The target was an archaeal NTP transferase domain-containing protein.

Target sequence: MLGIVMAGGRSSRMGFEKQLINFGGLTLLDIACNAIMDAGLTCLVAVSKNAPKTMEYAISRYNCIITPGNGYSMDVSFILNLVGSPLITVPSDLPFIKKDHVLSMMRNFTGKSMAGVLLRDGKIVYTGINIVSNSIFDHLYFFEDYSLSLNLNTVKDLEILMKSI

Starting nanobody, numbered sequentially along the chain: QVQLQESGGGLVQPGGSLRLSCTASESTFPITGMGWYRQISGKERELVARIRFSDGSTDYSDSVKGRFTITRDNTKNTVYLQMNSLKRGDTAVYYCNAIGEKGPFELSIWGQGTQVTVSS

This is the structural model for those sequences.
């Protein structure tokens, strides 16, 4: 199974690219890549012109696929056609993603596309950790590790996190 | 799935020569360029040499011009790096890189790396 780090997302503000936020001496991109590689998977970083600093950083460090950046569904569908199924995709904004989250998704994969979610206050929260097969999401996998509910989008989010530890 | 098979490298004295080779496996991505980068300990990877398959054009870093030569085997996705007049500053891990293009997508794949050590 090939692991894909989705790192081509548009920066929300002013040349800022959340994929490159440093946490614990690593970028969020590096943390996502480590979760895949530590799980024993080949890692491919999906980058785009929407995140040009992230693209430059990733190309010199990781195997990359440069995509048009037309959104998750379209880019993943093209990748799936080019490199085959199944794929596990992970976002590049989860500071606490680890190999165990990747491995638990893989152990519960039955051949149908599966979204990794949390149940929080009676609501389903999508983590962005997905296994993609046949382009149709049929199943939900419920994570028990609620550290996956934290995503970092700004430097302010990091500052808030660092104060609460 | 594209894989890179690297060979060459090792320990050599200053002024010596080495030849690296890299082959990209057959894939659904047509390979359009290949080259070498190197990583000196504690630094980021830097370009050494690359060749574009469409026109055979080459690009070298200033630190290796006149000493290193990149060539390709036109019949397969193989490139060679001839490294002459090696210096202690050429000590690094050398990574093969291959670029594939299909439609709007570009694939960039790295080899495992080959240690080159220039030491007296």
């Amino acid at each position: 199974m090939l692991g894909i780090v989705m790192a081509g997302g548009r920066s929300s503000r002013m040349g800022f690219e959340k994929q490159l936020i440093n946490f614990g001496g690593l970028t969020l991109l590096d943390i996502a890549c480590n979760a895949i590689m530590d799980a024993g998977l080949t890692c491919l970083v999906a980058v785009s012109k929407n995140a040009p600093k992230t693209m430059e950083y990733a190309i010199s460090r990781y195997n990359c696929i440069i995509t048009p950046g037309n959104g998750y569904s379209m880019d993943v569908s093209f990748i799936l056609n080019l490199v085959g199924s199944p794929l596990i995709t992970v976002p590049s904004d989860l500071p606490f993603i680890k190999k165990d989250h990747v491995l638990s998704m893989m152990r519960n994969f039955t051949g149908k596309s599966m979204a990794g979610v949390l149940l929080r206050d009676g609501k389903i929260v999508y983590t962005g950790i997905n296994i993609v097969s046949n382009s149709i999401f049929d199943h939900l996998y419920f994570f028990e590790d609620y550290s996956l509910s934290l995503n970092l989008n700004t430097v302010k989010d990091l500052e808030i996190l660092m104060k609460s530890i | 799935q594209v894989q890179l098979q690297e060979s060459g490298g090792g320990l050599v004295q200053p002024g010596g020569s080495l030849r690296l080779s890299c082959t990209a496996s057959e894939s659904t991505f047509p390979i359009t360029g290949m080259g070498w980068y190197r990583q000196i300990s504690g630094k980021e990877r830097e370009l050494v040499a690359r060749i574009r398959f469409s026109d055979g054009s080459t690009d070298y870093s200033d630190s290796v011009k006149g000493r290193f030569t990149i060539t390709r085997d036109n019949t397969k996705n193989t490139v060679y790096l001839q490294m002459n007049s090696l210096k202690r500053g050429d000590t690094a891990v050398y990574y093969c890189n291959a670029i594939g293009e299909k439609g709007p997508f570009e694939l960039s794949i790295w080899g495992q790396g080959t240690q080159v050590t220039v030491s007296s």

Every structure and binding outcome here came from prediction rather than measurement.

The first variant changed proline 104 to aspartate in the binder's CDR3 loop, a swap predicted to make it a stronger binder. Pro104 had rested against the target's Pro68, whereas Asp104 only grazed Pro68 and Ile66. The contacts did not explain the gain, though a small polar residue may have suited this lightly engaged position. The variant became the parent sequence.

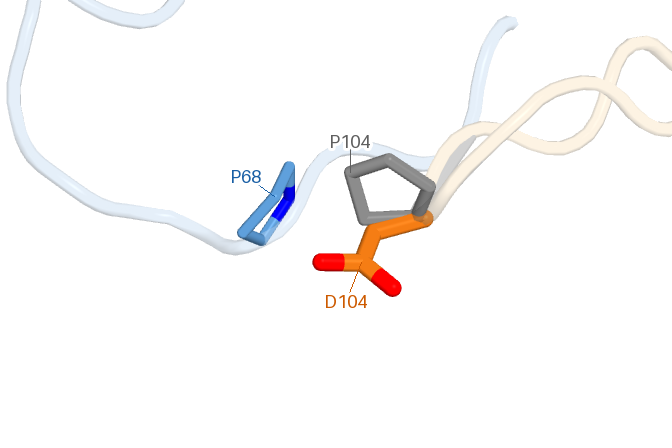
Proline 104 to aspartate near the target's Pro68, with the old side chain in gray, the new one in orange and target residues in blue. Each close-up shows one of several predicted models, with close polar atoms joined by dashes; the text goes by what most predictions agree on, which may be fewer bonds.

For serine 108 to isoleucine, also in CDR3, predicted affinity improved on the parent sequence. Ser108 had formed a backbone-to-backbone hydrogen bond with Cys64, in a strand of the target. Ile108 kept that bond and added packing against the target's Ile59 and Ile66. Isoleucine favors strand conformations and offers far more nonpolar surface than serine, so it probably suited both the backbone pairing and its hydrophobic neighbors. The mutation was carried forward.

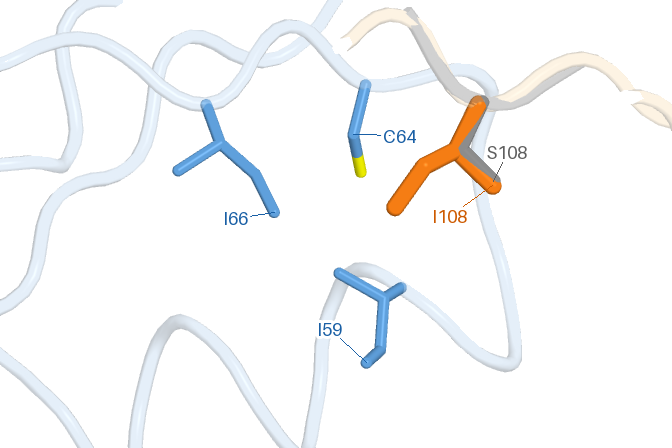
Serine 108 to isoleucine, with the target's Ile59, Cys64 and Ile66.

Next came lysine 102 to leucine in CDR3, and modelled affinity worsened. Both side chains lay against Leu82 in a target helix, so the contacts gave no clear reason. Lysine can pack through its hydrocarbon stem while leaving its charged tip in water, a combination that leucine could not offer. Lys102 stayed.

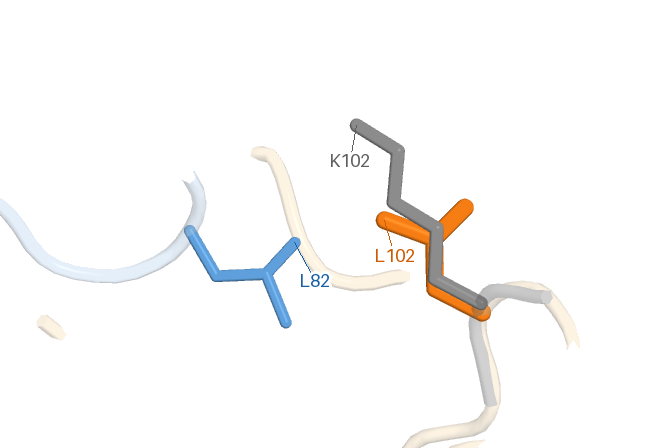
Lysine 102 to leucine, with the target's Leu82.

The lysine 102 to aspartate variant was predicted to bind worse than the parent sequence. Packing on the target's Leu82 disappeared, leaving only a faint contact with its Phe78. Aspartate is short and brings its charge close to the backbone, which probably made it a poor partner for this nonpolar surface. With the leucine result, this suggested that lysine's length, its positive charge or both mattered.

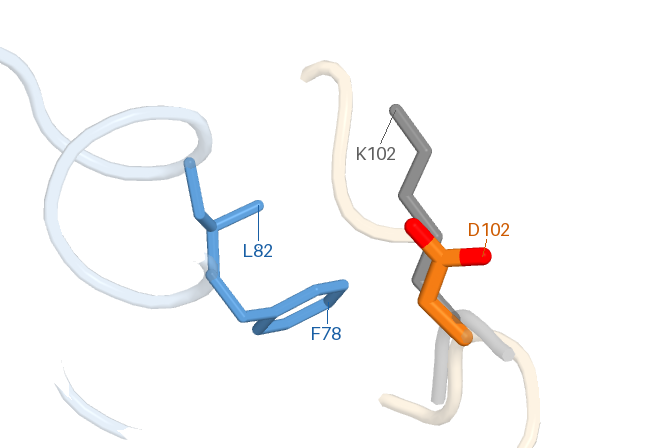
Lysine 102 to aspartate, with the target's Phe78 and Leu82.

With two CDR3 mutations, leucine 107 to tyrosine and isoleucine 108 to leucine, the binder was expected to bind far more loosely. In the parent sequence, Leu107 had touched the target's Leu44, and Ile108 its Ile59 and Ile66. The variant could not be placed reliably on the target, so its contacts were unknown. Extra bulk at 107 or altered branching at 108 might have disturbed the strand pairing, but the two could not be separated. Neither was kept.

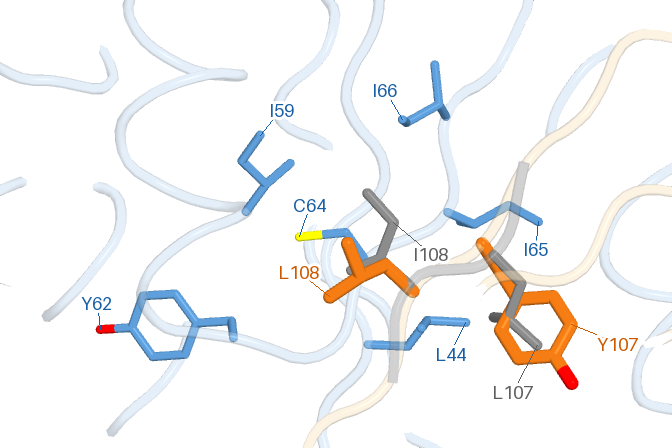
Leucine 107 to tyrosine and isoleucine 108 to leucine, with target residues including Leu44, Ile59, Cys64 and Ile66.

Swapping phenylalanine 105 to leucine in CDR3 left a weaker predicted binder. Phe105 had nestled among the target's Ile65, Thr67, Pro68, Phe78 and Leu82, and Leu105 reached all of these except Pro68. The smaller side chain probably filled the site less completely than a broad aromatic ring, so the parent sequence stood.

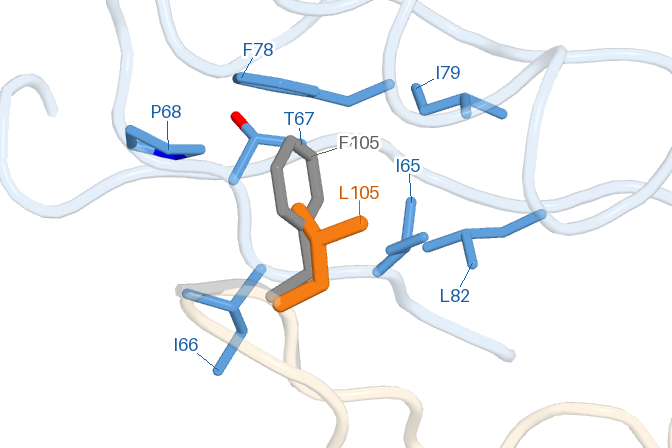
Phenylalanine 105 to leucine, with target residues including Ile65, Thr67, Pro68, Phe78 and Leu82.

For aspartate 104 to isoleucine together with isoleucine 108 to glutamine, computed affinity fell steeply, and the pair was dropped. No dependable binding arrangement emerged. Asp104 had made only light contact, while Ile108 had sat against the target's Ile59 and Ile66. A polar amide between those hydrophobic residues was a plausible liability, but the change at 104 could also have contributed.

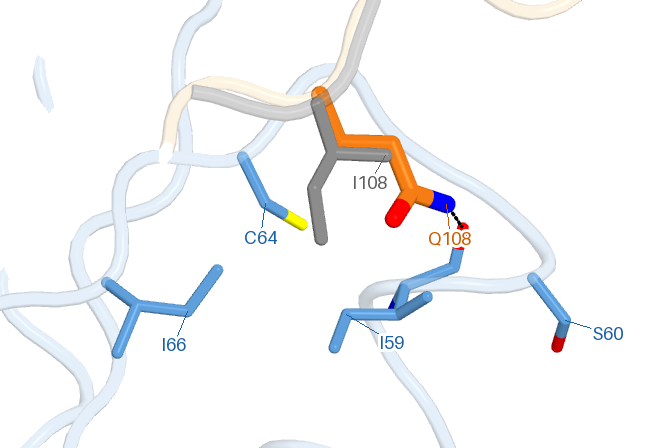
Isoleucine 108 to glutamine, one of the two mutations, with the target's Ile59, Ser60, Cys64 and Ile66.

Aspartate 104 to methionine was then tried alone, and predicted affinity worsened. Met104 packed against the target's Pro68, which Asp104 had scarcely reached. Proline had made that contact too, and had also fared worse than aspartate. Nonpolar packing here therefore seemed less valuable than some property of aspartate, perhaps its charge or its effect on the loop's shape. Asp104 was retained.

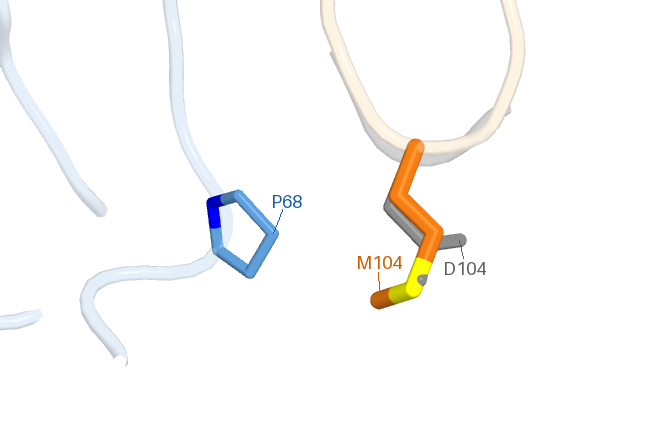
Aspartate 104 to methionine, with the target's Pro68.

The variant combining lysine 102 to glycine with isoleucine 108 to serine was predicted to bind much worse, and it was set aside. Its position on the target was uncertain. The mutations removed the side chains that had covered the target's Leu82 at one site and its Ile59 and Ile66 at another, and glycine may also have loosened the loop. Serine had already proved less favorable at 108, but each mutation's share of this loss was unknown.

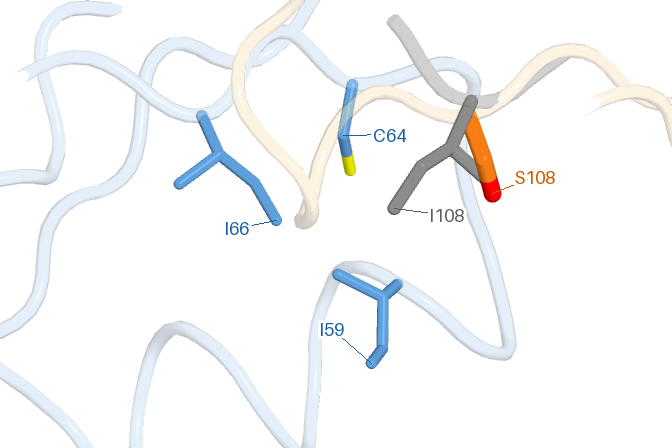
Isoleucine 108 to serine, with the variant laid onto the parent sequence's pose beside the target's Ile59, Cys64 and Ile66.

Once lysine 102 to tryptophan and leucine 107 to phenylalanine were introduced together, modelled binding became far looser. Again no trustworthy complex was obtained. The original side chains had lain against the target's Leu82 and Leu44, respectively, and large rigid rings may not have fitted in their place. Either mutation could have been responsible, and both were discarded.

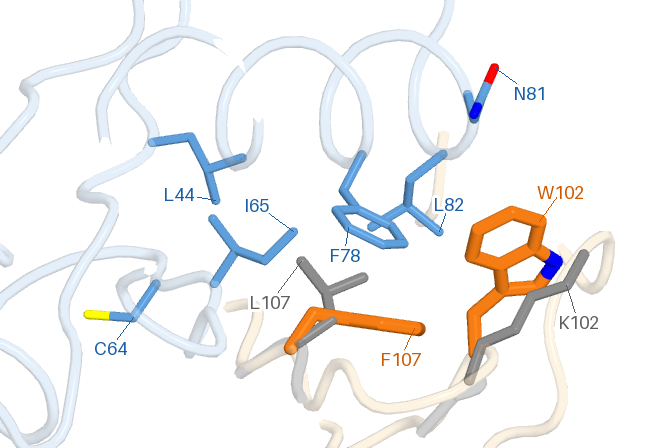
Lysine 102 to tryptophan and leucine 107 to phenylalanine, with target residues including Leu44, Phe78 and Leu82.

Changing leucine 107 to valine gave a binder expected to be weaker than the parent sequence. The shorter side chain touched the target's Ile65 instead of Leu44, and the binder's neighboring Ile108 lost its packing on the target's Ile66. This suggested that residue 107 helped set the register or tilt of the surrounding segment. Leucine stayed.

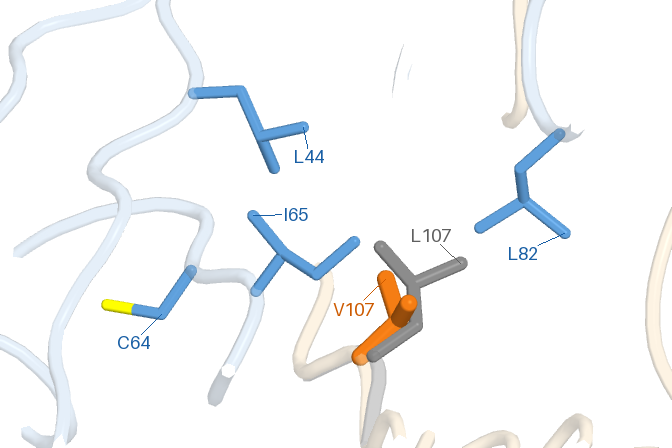
Leucine 107 to valine, with the target's Leu44, Cys64, Ile65 and Leu82.

For phenylalanine 29 to tryptophan in CDR1, paired with isoleucine 108 to methionine, predicted affinity declined sharply. Trp29 touched the target's Ile65 and Leu82, just as Phe29 had in the parent sequence. Met108 kept the backbone bond to the target's Cys64 and the packing on Ile59, but lost Ile66. That loss was consistent with a preference for isoleucine's shape, although crowding by tryptophan could not be excluded. Neither mutation was carried forward.

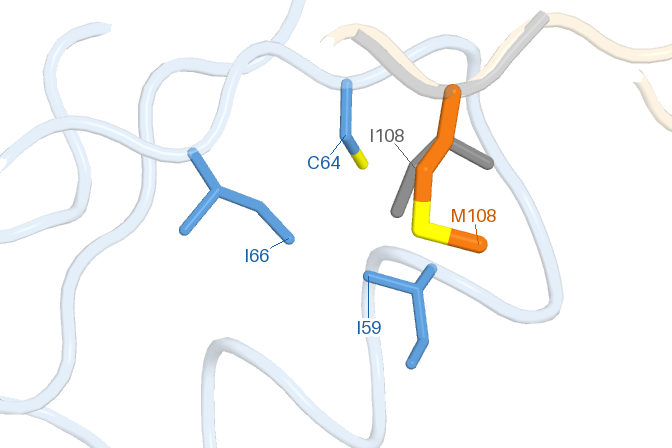
Isoleucine 108 to methionine, one of the two mutations, with the target's Ile59, Cys64 and Ile66.

Phenylalanine 105 to isoleucine followed, and computed affinity dropped. Ile105 still met the target's Ile65, Pro68, Phe78 and Leu82, but not Thr67. Leucine and isoleucine had each missed a different part of the site, which suggested that neither could span it as the ring did.

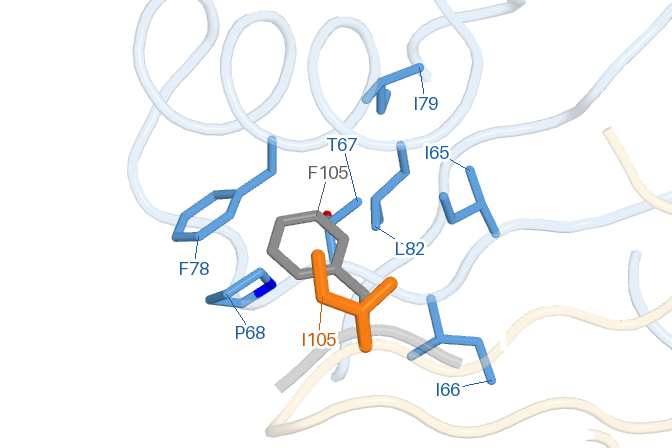
Phenylalanine 105 to isoleucine, with target residues including Ile65, Thr67, Pro68, Phe78 and Leu82.

The phenylalanine 105 to glycine variant was predicted to bind worse. Without a side chain, the position made only glancing contact with the target's Ile66, Phe78 and Leu82. The hydrophobic site was presumably left largely unfilled, and the parent sequence kept Phe105.

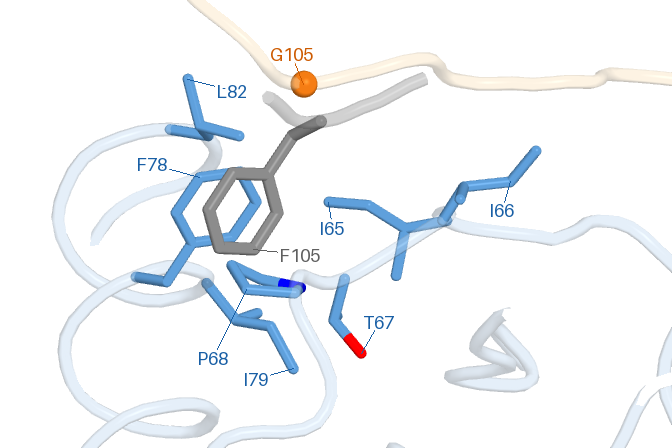
Phenylalanine 105 to glycine, with target residues including Ile66, Phe78 and Leu82.

With threonine 28 to lysine in CDR1 and phenylalanine 105 to tyrosine, the binder was expected to bind more tightly. Thr28 had hydrogen-bonded to the backbone of the target's Leu82, whereas Lys28 packed against that residue. Tyr105 gave up Leu82 but kept the target's Ile65, Thr67, Pro68 and Phe78, and it added packing and a hydrogen bond with Asp75. The binder's Asp104 also settled against the target's Pro68. Tyrosine preserves the ring while adding a hydroxyl that can donate to a carboxylate, a plausible source of the gain, but neither mutation was tested alone. Both entered the parent sequence.

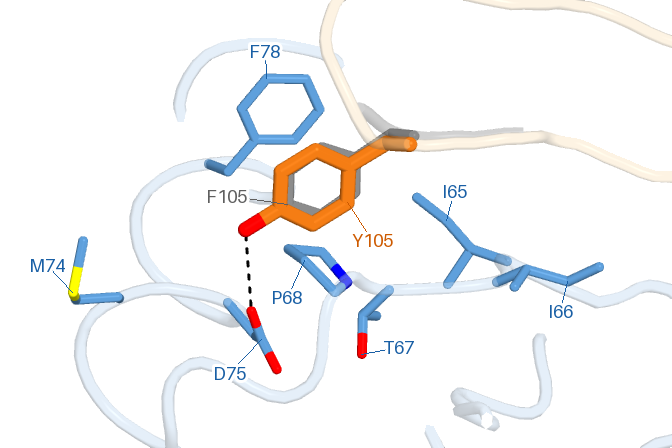
Phenylalanine 105 to tyrosine, one of the two mutations, with target residues including Ile65, Thr67, Pro68, Asp75 and Phe78.

Swapping glycine 33 to alanine in CDR1 left an about equally good predicted binder. Neither residue made lasting contact with the target, so the added methyl group apparently had little to act on. The parent sequence kept glycine.

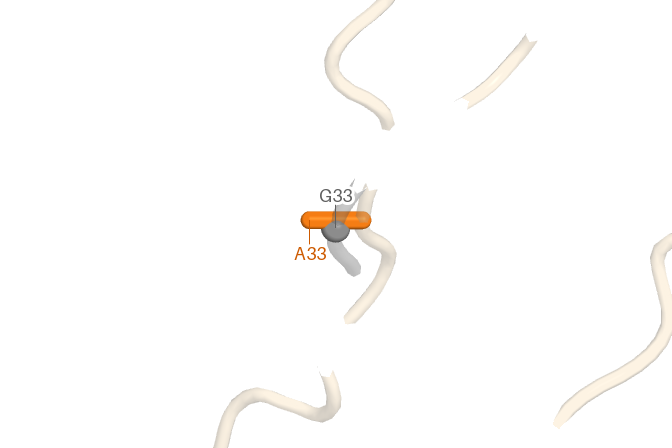
Glycine 33 to alanine, with no target residue close enough to be drawn.

The best design overall carried Lys28, Asp104, Tyr105 and Ile108. It was predicted to bind far better than the starting nanobody, with a confidently modelled interface.

Final sequence: QVQLQESGGGLVQPGGSLRLSCTASESKFPITGMGWYRQISGKERELVARIRFSDGSTDYSDSVKGRFTITRDNTKNTVYLQMNSLKRGDTAVYYCNAIGEKGDYELIIWGQGTQVTVSS

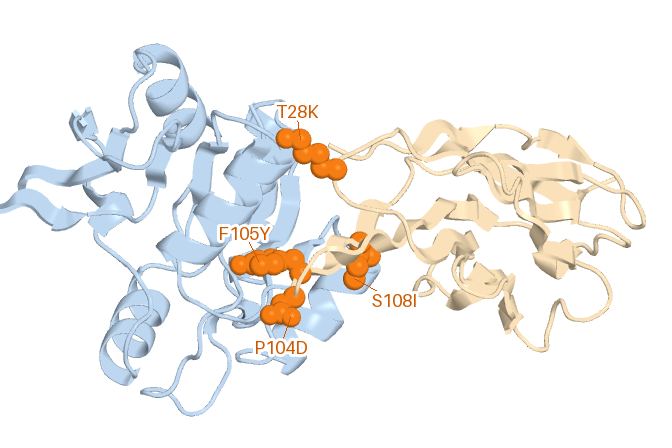
The whole final complex, with the target in pale blue, the binder in pale orange and the side chains that differ from the start as orange spheres.

The predictions favored a binder that paired with the target's strand and covered the hydrophobic surface beside it. The binder's Glu106 and Ile108 made backbone hydrogen bonds with the target's Ile66 and Cys64, respectively. Beyond them, the binder's Ile109 met the target's Asn63, and its framework Trp110 hydrogen-bonded to the backbone of the target's Ile59 and Tyr62.

On the binder, position 108 did best with isoleucine, which reached the target's Ile59 and Ile66. Position 105 favored an aromatic ring, with tyrosine also able to bond to the target's Asp75. Lys28, Phe29 and Lys102 together covered the target's Leu82. Aspartate was preferred at 104, and leucine at 107, even though Leu107 made no steady contact in the final complex.

The predictions argued against smaller, nonaromatic residues at 105, leucine or aspartate at 102, proline or methionine at 104, and valine at 107. Large rings at 29, 102 or 107 in place of the originals, and leucine, glutamine or methionine at 108, also called for caution, although they were tested only in paired mutations.